# Antibody Fv designs against a DUF503 domain-containing protein

Target, a DUF503 domain-containing protein from Chloroflexota: MVVSVCKIEILLYSRSLKEKRRVIKSLLAQIRSRKNVSAAEVGLQDKFDFSIVGLSSVSDNRKVSESIIDQTIRVIENSKFEFEIIKIEREVALGI

Starting Fv, with VH and VL each numbered sequentially: VH: DVQLKQSGPGLVQPSQSLSITCTVSGFTYTRQVSHWVRQSPGKGLEWLGVILSLGSTNYNAAFISRLTISKDNSKSQVFFKMNSLQANDTGIYYCGRDGNHAAMEYWGQGTSVTVSS VL: DIQMTQTTSSLSASLGDRVTISCRASQDVYRILNWYQQKPDGTVKLLIYYISNLASGVPSRFSGSGSGTDYSLTISNLEQEDIATYFCQQFVGNIWTFGGGTKLEIK

Predicted structure:
């Protein structure tokens, strides 16, 4: 079993927590419309201008799980009208 | 190649309005975030405002009462209008556009503005 | 608003020197710390984005570092073309704030 994980640090143009949560909810819905990826906000939940979003993909094949993360990042990059990606961190867990 | 070309007047009389057009060419990113910045001898570089990809604006609080930023995507143009200019508004006004990051990677040539009686 | 302080407004150095320009933020900037170069003719270009990433076409003698509130731009092997004013900048809270600039001259 292979699990690819990704942590994405996001800058938002939001000026309130309500506005941020609308943007993050919309982003998570776009990610969740894709197969074989899980997503959640995993940090900076109390800041209106930043967020940390976590992704994971499980597969029996490393190339498949990494490809799903790559494709998901491209979807996020192509839809970042209300935010900016400032850092991406990735890791693959092997041996489970 | 990305180019930002600014047009607008160089001399402005007190209490008049300043209008500058920034024409963008060669830009291929779908994210289109444009800023206006000015430079004056007394205050250095000063951010004036931004227009986001979907048309939302945010202004420096000191200028919000007299500043309008707008755009026309069909002409690849961003517009700056500031009312009620005074002598301390003399300076160089720049348009800028983010690259693929939250940093003003592309700068216009600047518009030198002198407010004189 | 976050204030950006460049305490050195003017700096003189010799060709070939290693030069460091400092920038201090009044609070954490969450990696949004950029550096710009303004040439004497008024043209401005991005040098470094997000603390340490070189912008396209920027020579490798430029580097950036720092964390939290304290940041620096380093120029190794100073060249004549590096005569310019250098500005740091941040974008936390949806407000761009620039440092006051550091004018670099070659003696």
């Amino acid at each position: 079993m292979v699990v690819s994980v990704c942590k994405i640090e996001i800058l938002l143009y939001s000026r309130s927590l309500k506005e941020k949560r609308r943007v993050i909810k919309s982003l998570l819905a776009q990610i969740r419309s894709r197969k074989n990826v899980s997503a959640a906000e995993v940090g900076l939940q109390d800041k209106f201008d930043f967020s940390i979003v976590g992704l994971s993909s499980v597969s029996d094949n490393r190339k498949v799980s990494e490809s799903i993360i790559d494709q998901t990042i491209r979807v996020i990059e192509n839809s970042k009208f209300e935010f900016e990606i400032i850092k991406i961190e990735r890791e693959v867990a092997l041996g489970i | 190649d990305v180019q930002l070309k600014q047009s607008g007047p160089g001399l402005v009389q007190p209490s008049q309005s300043l209008s500058i057009t920034c024409t963008v060419s060669g830009f291929t990113y779908t994210r289109q975030v444009s800023h206006w910045v000015r430079q004056s001898p007394g205050k250095g570089l000063e951010w004036l405002g931004v227009i986001l990809s979907l048309g939302s604006t945010n202004y420096n609080a000191a200028f919000i009462s007299r500043l309008t930023i707008s755009k026309d995507n069909s002409k690849s143009q961003v517009f700056f209008k500031m009312n009620s200019l005074q002598a301390n508004d003399t300076g160089i006004y720049y348009c800028g556009r983010d690259g693929n990051h939250a940093a003003m990677e592309y700068w216009g040539q600047g518009t030198s503005v002198t407010v004189s009686s | 608003d976050i204030q950006m302080t460049q305490t050195t407004s003017s700096l003189s150095a010799s060709l070939g020197d290693r030069v460091t320009i400092s920038c201090r933020a009044s609070q954490d900037v969450y990696r949004i710390l950029n550096w710009y170069q303004q040439k004497p003719d008024g043209t401005v270009k991005l040098l470094i984005y997000y603390i340490s990433n070189l912008a396209s076409g920027v020579p490798s003698r430029f580097s950036g570092s720092g964390s939290g509130t304290d940041y620096s731009l380093t120029i190794s092997n100073l060249e004549q073309e590096d005569i310019a004013t250098y500005f740091c900048q941040q974008f936390v809270g949806n407000i761009w704030t620039f440092g006051g600039g550091t004018k670099l001259e070659i003696k």

All structures were modeled, and every effect on binding is a prediction, not a measurement.

Design 1. VH Leu52Trp + VL Arg31Trp replaced a leucine packed on target Tyr13 and an arginine lying against the like-charged target Lys87. The result was a much poorer predicted binder than the starting Fv. No reliable pose emerged, perhaps because one or both indole rings were too bulky.

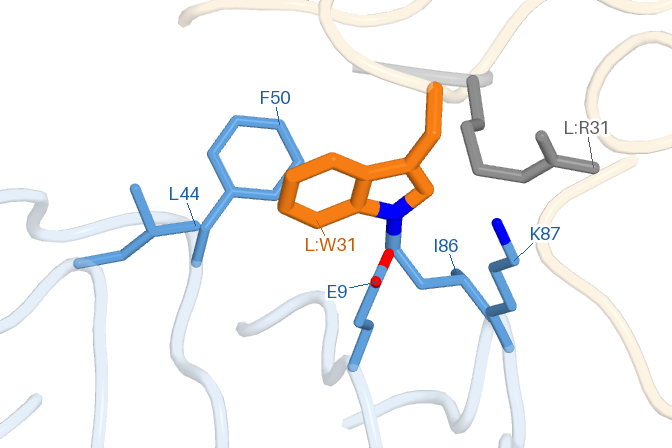
VL Arg31Trp near target Phe50, Ile86 and Lys87, with the old side chain gray, the new one orange and target residues blue. Dashes in these pictures mark polar contacts in a single prediction; the text follows the consensus of the predictions, so the two can differ.

Design 2. VH Leu52Glu + VH Ser53Asp + VH Asn100Lys + VL Arg31Thr changed residues that touched, respectively, target Tyr13, Phe81, Lys80 and Glu84 (both faintly), and Lys87. Predicted binding was far poorer, without a dependable pose. Two carboxylates may have been costly beside aromatic rings.

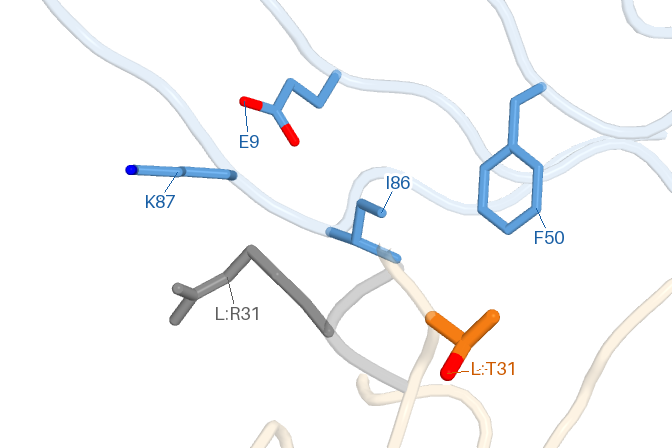
VL Arg31Thr overlaid on the earlier pose, near target Glu9 and Lys87.

Design 3. In VH Arg31Asn + VL Val29Ile + VL Gly93Asn + VL Asn94Asp, the arginine had bonded to target Tyr13 and Glu84, and the valine had no steady contact. The glycine had hydrogen-bonded to target Asp49, and the asparagine to the target's Tyr13 and Ser14 backbone. This was a much poorer predicted binder. It had no settled pose, possibly because several polar anchors changed together.

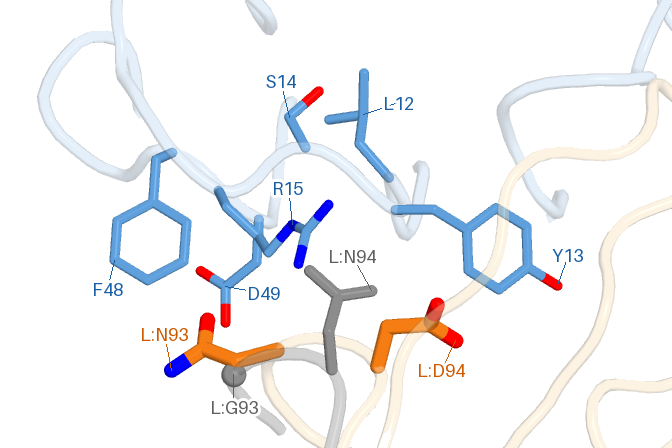
VL Asn94Asp and VL Gly93Asn overlaid on the earlier pose, near target Tyr13, Ser14 and Asp49.

Design 4. VH Leu52Lys + VH Ser53His + VH His101Asp + VL Tyr50Thr altered packing on target Tyr13 and Phe81, a faint contact with Glu84 and packing on Ile86, respectively. A far poorer predicted binder resulted. Its pose was uncertain, and lost hydrophobic contact was one plausible cause.

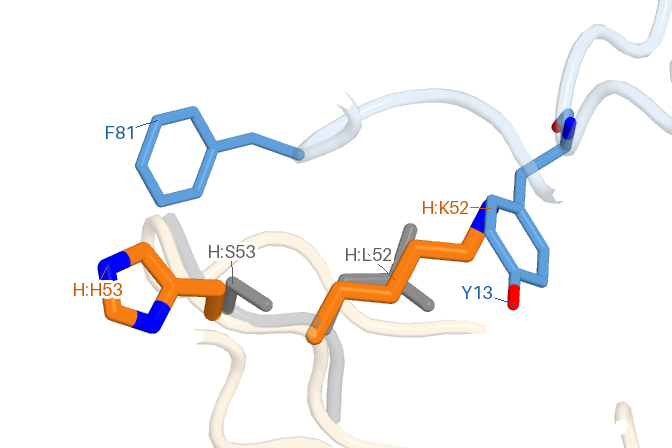
VH Ser53His and VH Leu52Lys overlaid on the earlier pose, near target Tyr13 and Phe81.

Design 5. VH Leu52Pro + VH Asn100Arg + VL Arg31Asp + VL Asn94Asp involved residues touching, in order, target Tyr13, Lys80 and Glu84 (faintly), Lys87, and Tyr13 and Ser14. The design was a much poorer predicted binder and lacked a reliable pose. Proline may have distorted CDR-H2, outweighing any charge pairing.

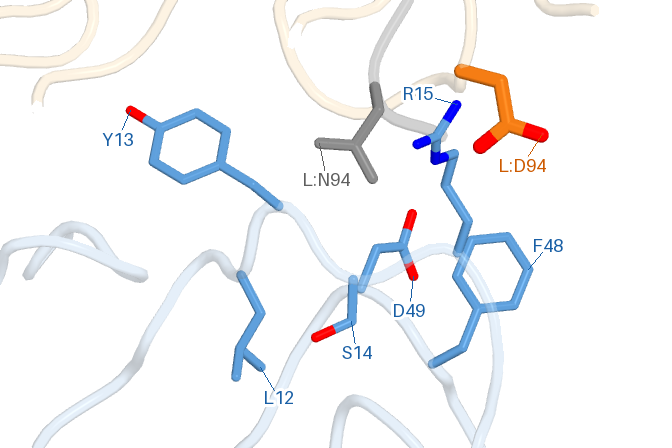
VL Asn94Asp overlaid on the earlier pose, near target Tyr13, Ser14 and Asp49.

Design 6. VH Ser53Thr + VL Tyr30Arg replaced a serine against target Phe81 and a tyrosine against target Lys47 and Phe50. The pair made a poorer predicted binder. The threonine had no steady contact, while the arginine formed a salt bridge with target Glu9 and packed on Leu44 and Phe50. An ion pair may have been insufficient compensation for the ring.

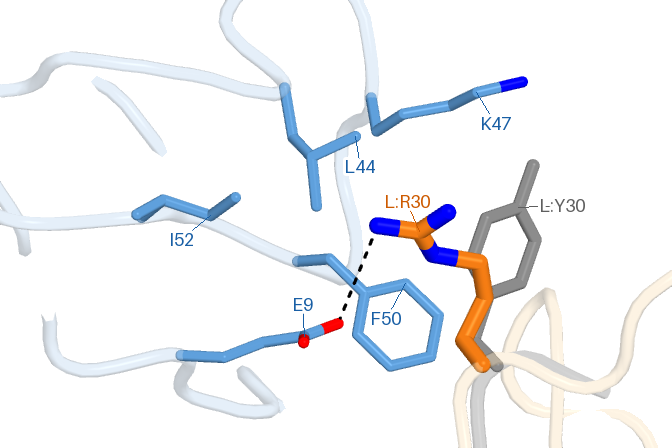
VL Tyr30Arg near target Glu9, Leu44, Lys47 and Phe50.

Design 7. In VH Thr30Ile + VH Arg31Asn + VH His101Arg + VL Val92Trp, the threonine had grazed target Asn78 and Phe81, and the histidine target Glu84. The arginine had bonded to target Tyr13 and Glu84, and the valine had packed on target Phe50. Predicted binding was much poorer, with no trustworthy pose. As in design 3, the lost salt bridge was a suspect.

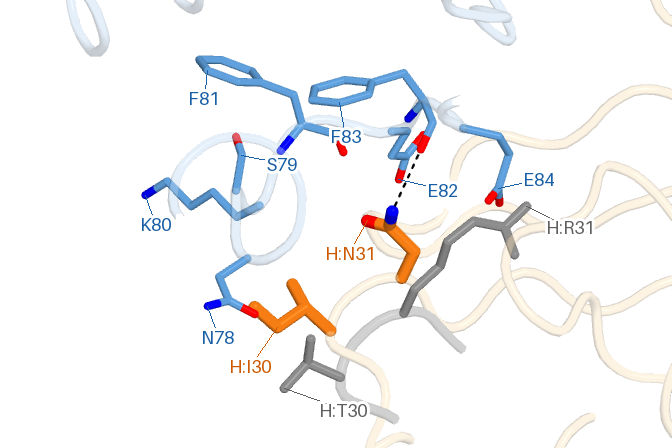
VH Arg31Asn and VH Thr30Ile near target Asn78, Phe81 and Glu84.

Design 8. VL Tyr30Phe + VL Asn94Glu changed the ring on target Lys47 and Phe50 and the amide bonded to the target's Tyr13 and Ser14 backbone. This Fv was a far poorer predicted binder, its placement unresolved. Glutamate, like aspartate, cannot donate the amide's hydrogen bonds, though the missing tyrosine hydroxyl could also have mattered.

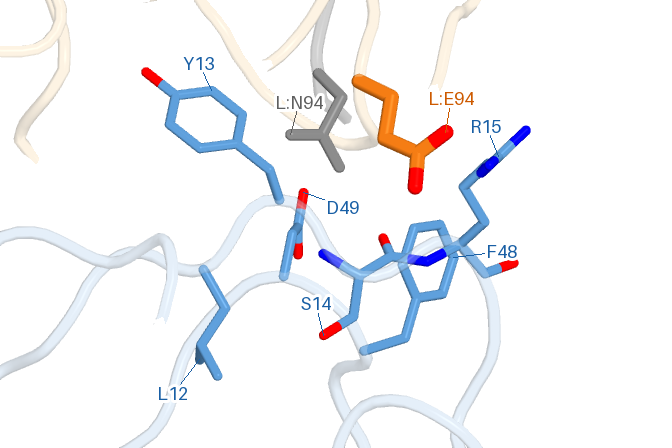
VL Asn94Glu near target Tyr13, Ser14 and Asp49.

Design 9. VH Arg31Leu + VL Val29Ile + VL Tyr30Glu + VL Arg31Glu replaced the partner of target Tyr13 and Glu84, a valine without steady contact, and the residues on target Lys47, Phe50 and Lys87. It was a much poorer predicted binder. No credible pose remained, perhaps because a salt bridge and aromatic packing were removed together.

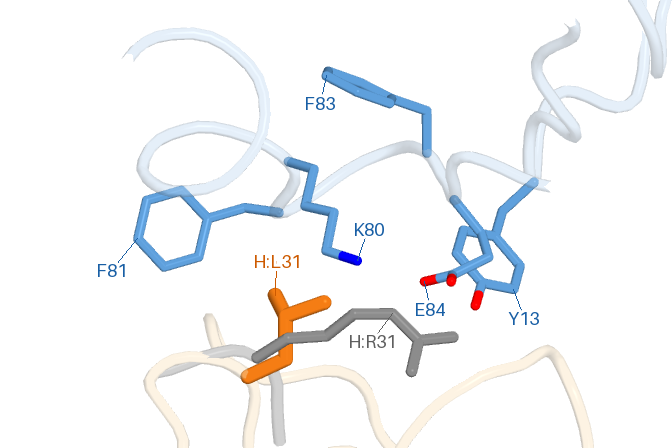
VH Arg31Leu overlaid on the earlier pose, near target Tyr13 and Glu84.

Design 10. VH Asn58Arg + VL Phe91Ile replaced an asparagine against target Arg15 and a ring on target Leu11 and Tyr13. The pair gave a better predicted binder and became the running best. VH Arg58 hydrogen-bonded to the target Tyr13 backbone and packed on Arg15 despite their like charges. VL Ile91 kept target Leu11, VL Trp96 gained Tyr13, and VH Arg31 exchanged its Tyr13 bond for the Phe81 and Phe83 backbone. The added backbone bonds probably helped, but neither replacement was tested alone.

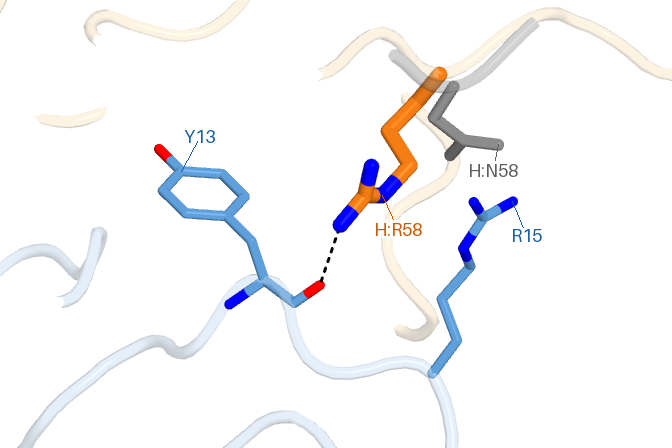
VH Asn58Arg near target Tyr13 and Arg15.

Design 11. VL Tyr30Glu + VL Gly93Asp changed a ring now spanning target Leu44, Lys47 and Phe50 and a glycine bonded to target Asp49. Against the running best, this was a poorer predicted binder. VL Glu30 paired with target Lys47, and VL Asp93 kept the backbone bond and reached target Phe48. Repulsion from target Asp49 and reduced hydrophobic packing probably outweighed those gains.

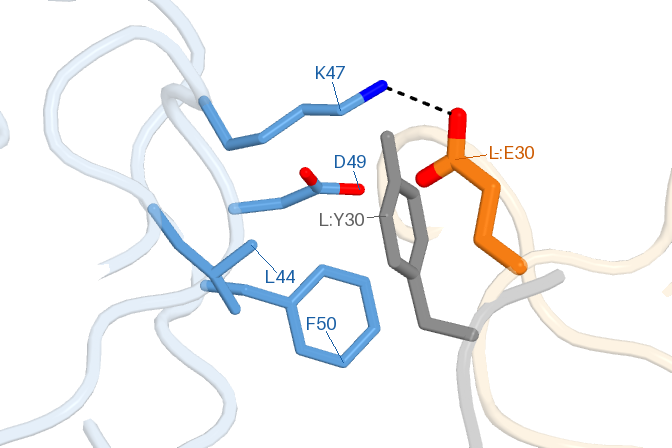
VL Tyr30Glu near target Leu44, Lys47 and Phe50.

Design 12. VH Leu52Tyr + VH Ala102Pro replaced a leucine on target Tyr13 and Glu82 and an alanine grazing target Leu11 and Glu84. A much poorer predicted binder followed, with no dependable pose. Every replacement of VH Leu52 had ended this way, suggesting a close fit, although none was isolated.

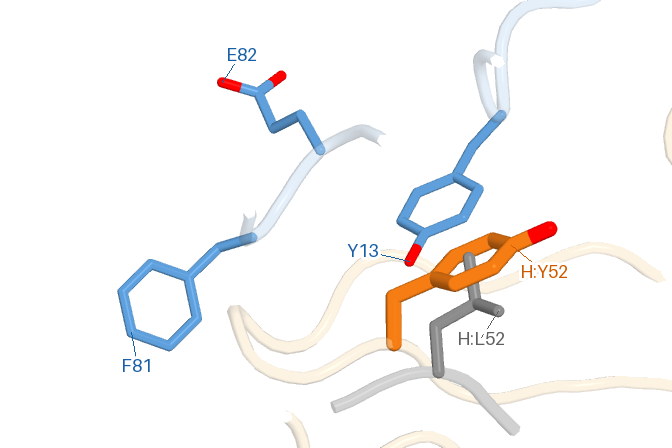
VH Leu52Tyr near target Tyr13, Phe81 and Glu82.

Design 13. VH Arg31Lys + VL Ile32Val changed an arginine bonded to the target's Phe81 and Phe83 backbone and an isoleucine on target Phe50 and Ile86. This was a better predicted binder and became the running best. The lysine kept only the Phe83 bond, the valine kept both contacts, and VL Arg31 lost a salt bridge to target Glu9. These contacts did not explain the gain.

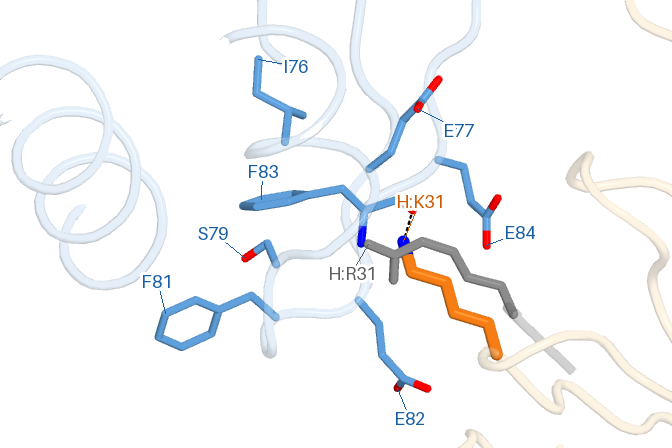
VH Arg31Lys near target Phe81, Phe83 and Glu84.

Design 14. In VH Arg58Asp + VH Asn100Lys + VL Tyr30Ile + VL Asn94Met, the arginine had touched target Tyr13 and Arg15, and VH Asn100 had grazed target Glu84. The tyrosine had covered target Leu44, Lys47 and Phe50, and VL Asn94 target Tyr13 and Ser14. The combination was a poorer predicted binder. The aspartate paired with target Arg15, the lysine still only grazed Glu84, and the methionine packed on Tyr13 and Arg15. The likely costs were two lost bonds to target backbone and an isoleucine without steady contact.

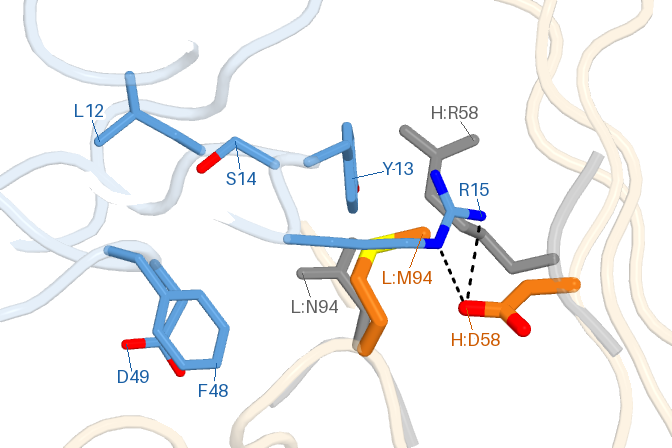
VL Asn94Met and VH Arg58Asp near target Tyr13, Ser14 and Arg15.

Design 15. VL Tyr50Phe + VL Trp96His replaced rings packed on target Ile86 and Tyr13, respectively. Predicted binding was poorer than for the running best. Phenylalanine kept its contact, but histidine made no steady one, and VH Ser53 lost a backbone bond to target Glu82. The smaller ring at VL 96 was the likelier cause.

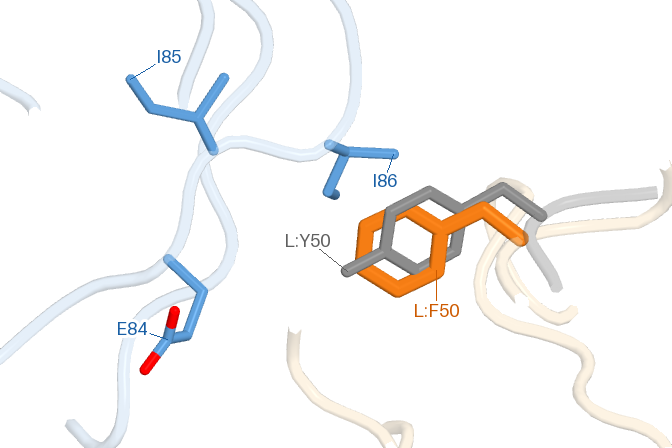
VL Tyr50Phe near target Glu84, Ile85 and Ile86.

Design 16. In VH Thr30Lys + VH Ser53Thr + VH Leu54Arg + VL Gly93Asn, the threonine had no steady contact and the leucine grazed target Lys80 and Glu82. The serine and glycine made backbone bonds to target Glu82 and Asp49, respectively. The result, a better predicted binder, became the running best. VH Lys30 merely brushed target Asn78, but VH Thr53 added a bond to Glu82, and VH Arg54 bonded to the Lys80 backbone and Glu82. VL Asn93 kept target Asp49, bonded to Lys47 and packed on Phe48. The richer hydrogen bonding probably helped, though VH Thr53 and VL Asn93 had each appeared in a poorer combination.

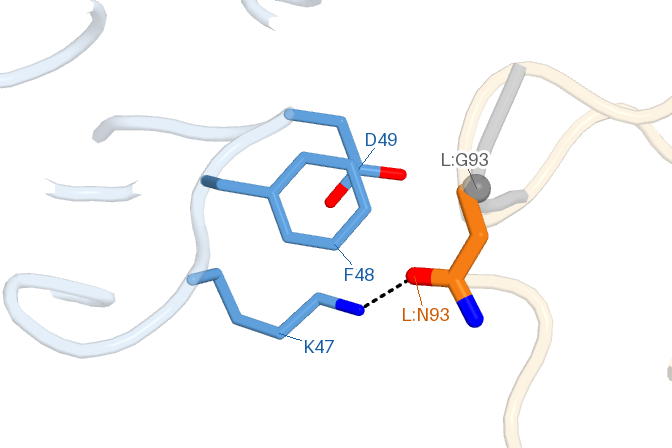
VL Gly93Asn near target Lys47, Phe48 and Asp49.

Design 17. VL Val32Phe + VL Asn93Gly replaced the valine on target Phe50 and Ile86 and the asparagine touching target Lys47, Phe48 and Asp49. This made a much poorer predicted binder. The phenylalanine kept both contacts and the glycine only Asp49, while the pose shifted and VH Lys31 lost its salt bridge to target Glu84. Since earlier running bests had tolerated glycine, crowding by the ring seemed the main cause.

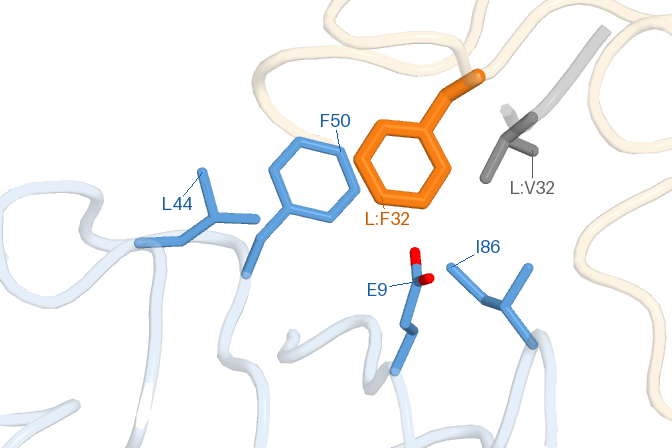
VL Val32Phe near target Leu44, Phe50 and Ile86.

Design 16 was the best overall, a far better predicted binder than the start, with a confidently modeled interface. It carried the replacements from designs 10, 13 and 16.

Final Fv: VH: DVQLKQSGPGLVQPSQSLSITCTVSGFTYKKQVSHWVRQSPGKGLEWLGVILTRGSTRYNAAFISRLTISKDNSKSQVFFKMNSLQANDTGIYYCGRDGNHAAMEYWGQGTSVTVSS VL: DIQMTQTTSSLSASLGDRVTISCRASQDVYRVLNWYQQKPDGTVKLLIYYISNLASGVPSRFSGSGSGTDYSLTISNLEQEDIATYFCQQIVNNIWTFGGGTKLEIK

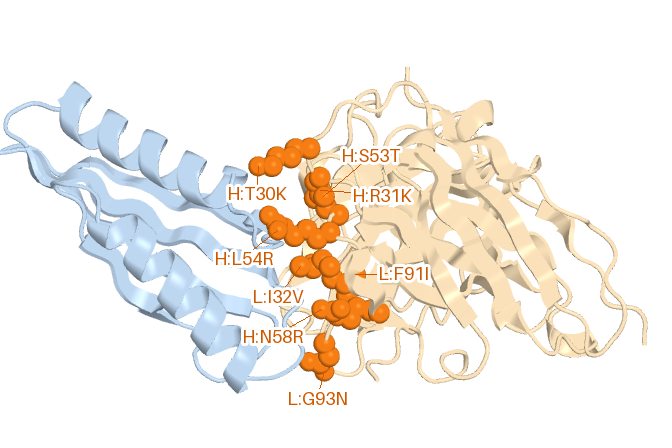
The final complex, with the target pale blue, the Fv pale orange and side chains differing from the start as orange spheres.

The predictions favored hydrophobic cover of two target patches. At target Leu44, Phe50 and Ile86, that meant tyrosines at VL 30 and 50 and compact valines at VL 32 and 92. At target Leu11 and Tyr13, it meant VL Ile91, VL Trp96 and VH Leu52. Around these patches, they favored hydrogen-bond donors: VH Arg58 and VL Asn94 for the target's Tyr13 and Ser14 backbone, VH Thr53 and VH Arg54 for target Lys80 and Glu82, and VL Asn93 for target Lys47. A positive side chain at VH 31 suited target Glu84.

Designs fared worse when they replaced VH Leu52 or VL Tyr30, put a large ring at VL 32, or placed acids at VL 93 or 94. New salt bridges did not rescue designs that gave up packing or backbone bonds. Because replacements always came in groups, each single-position preference remains an inference.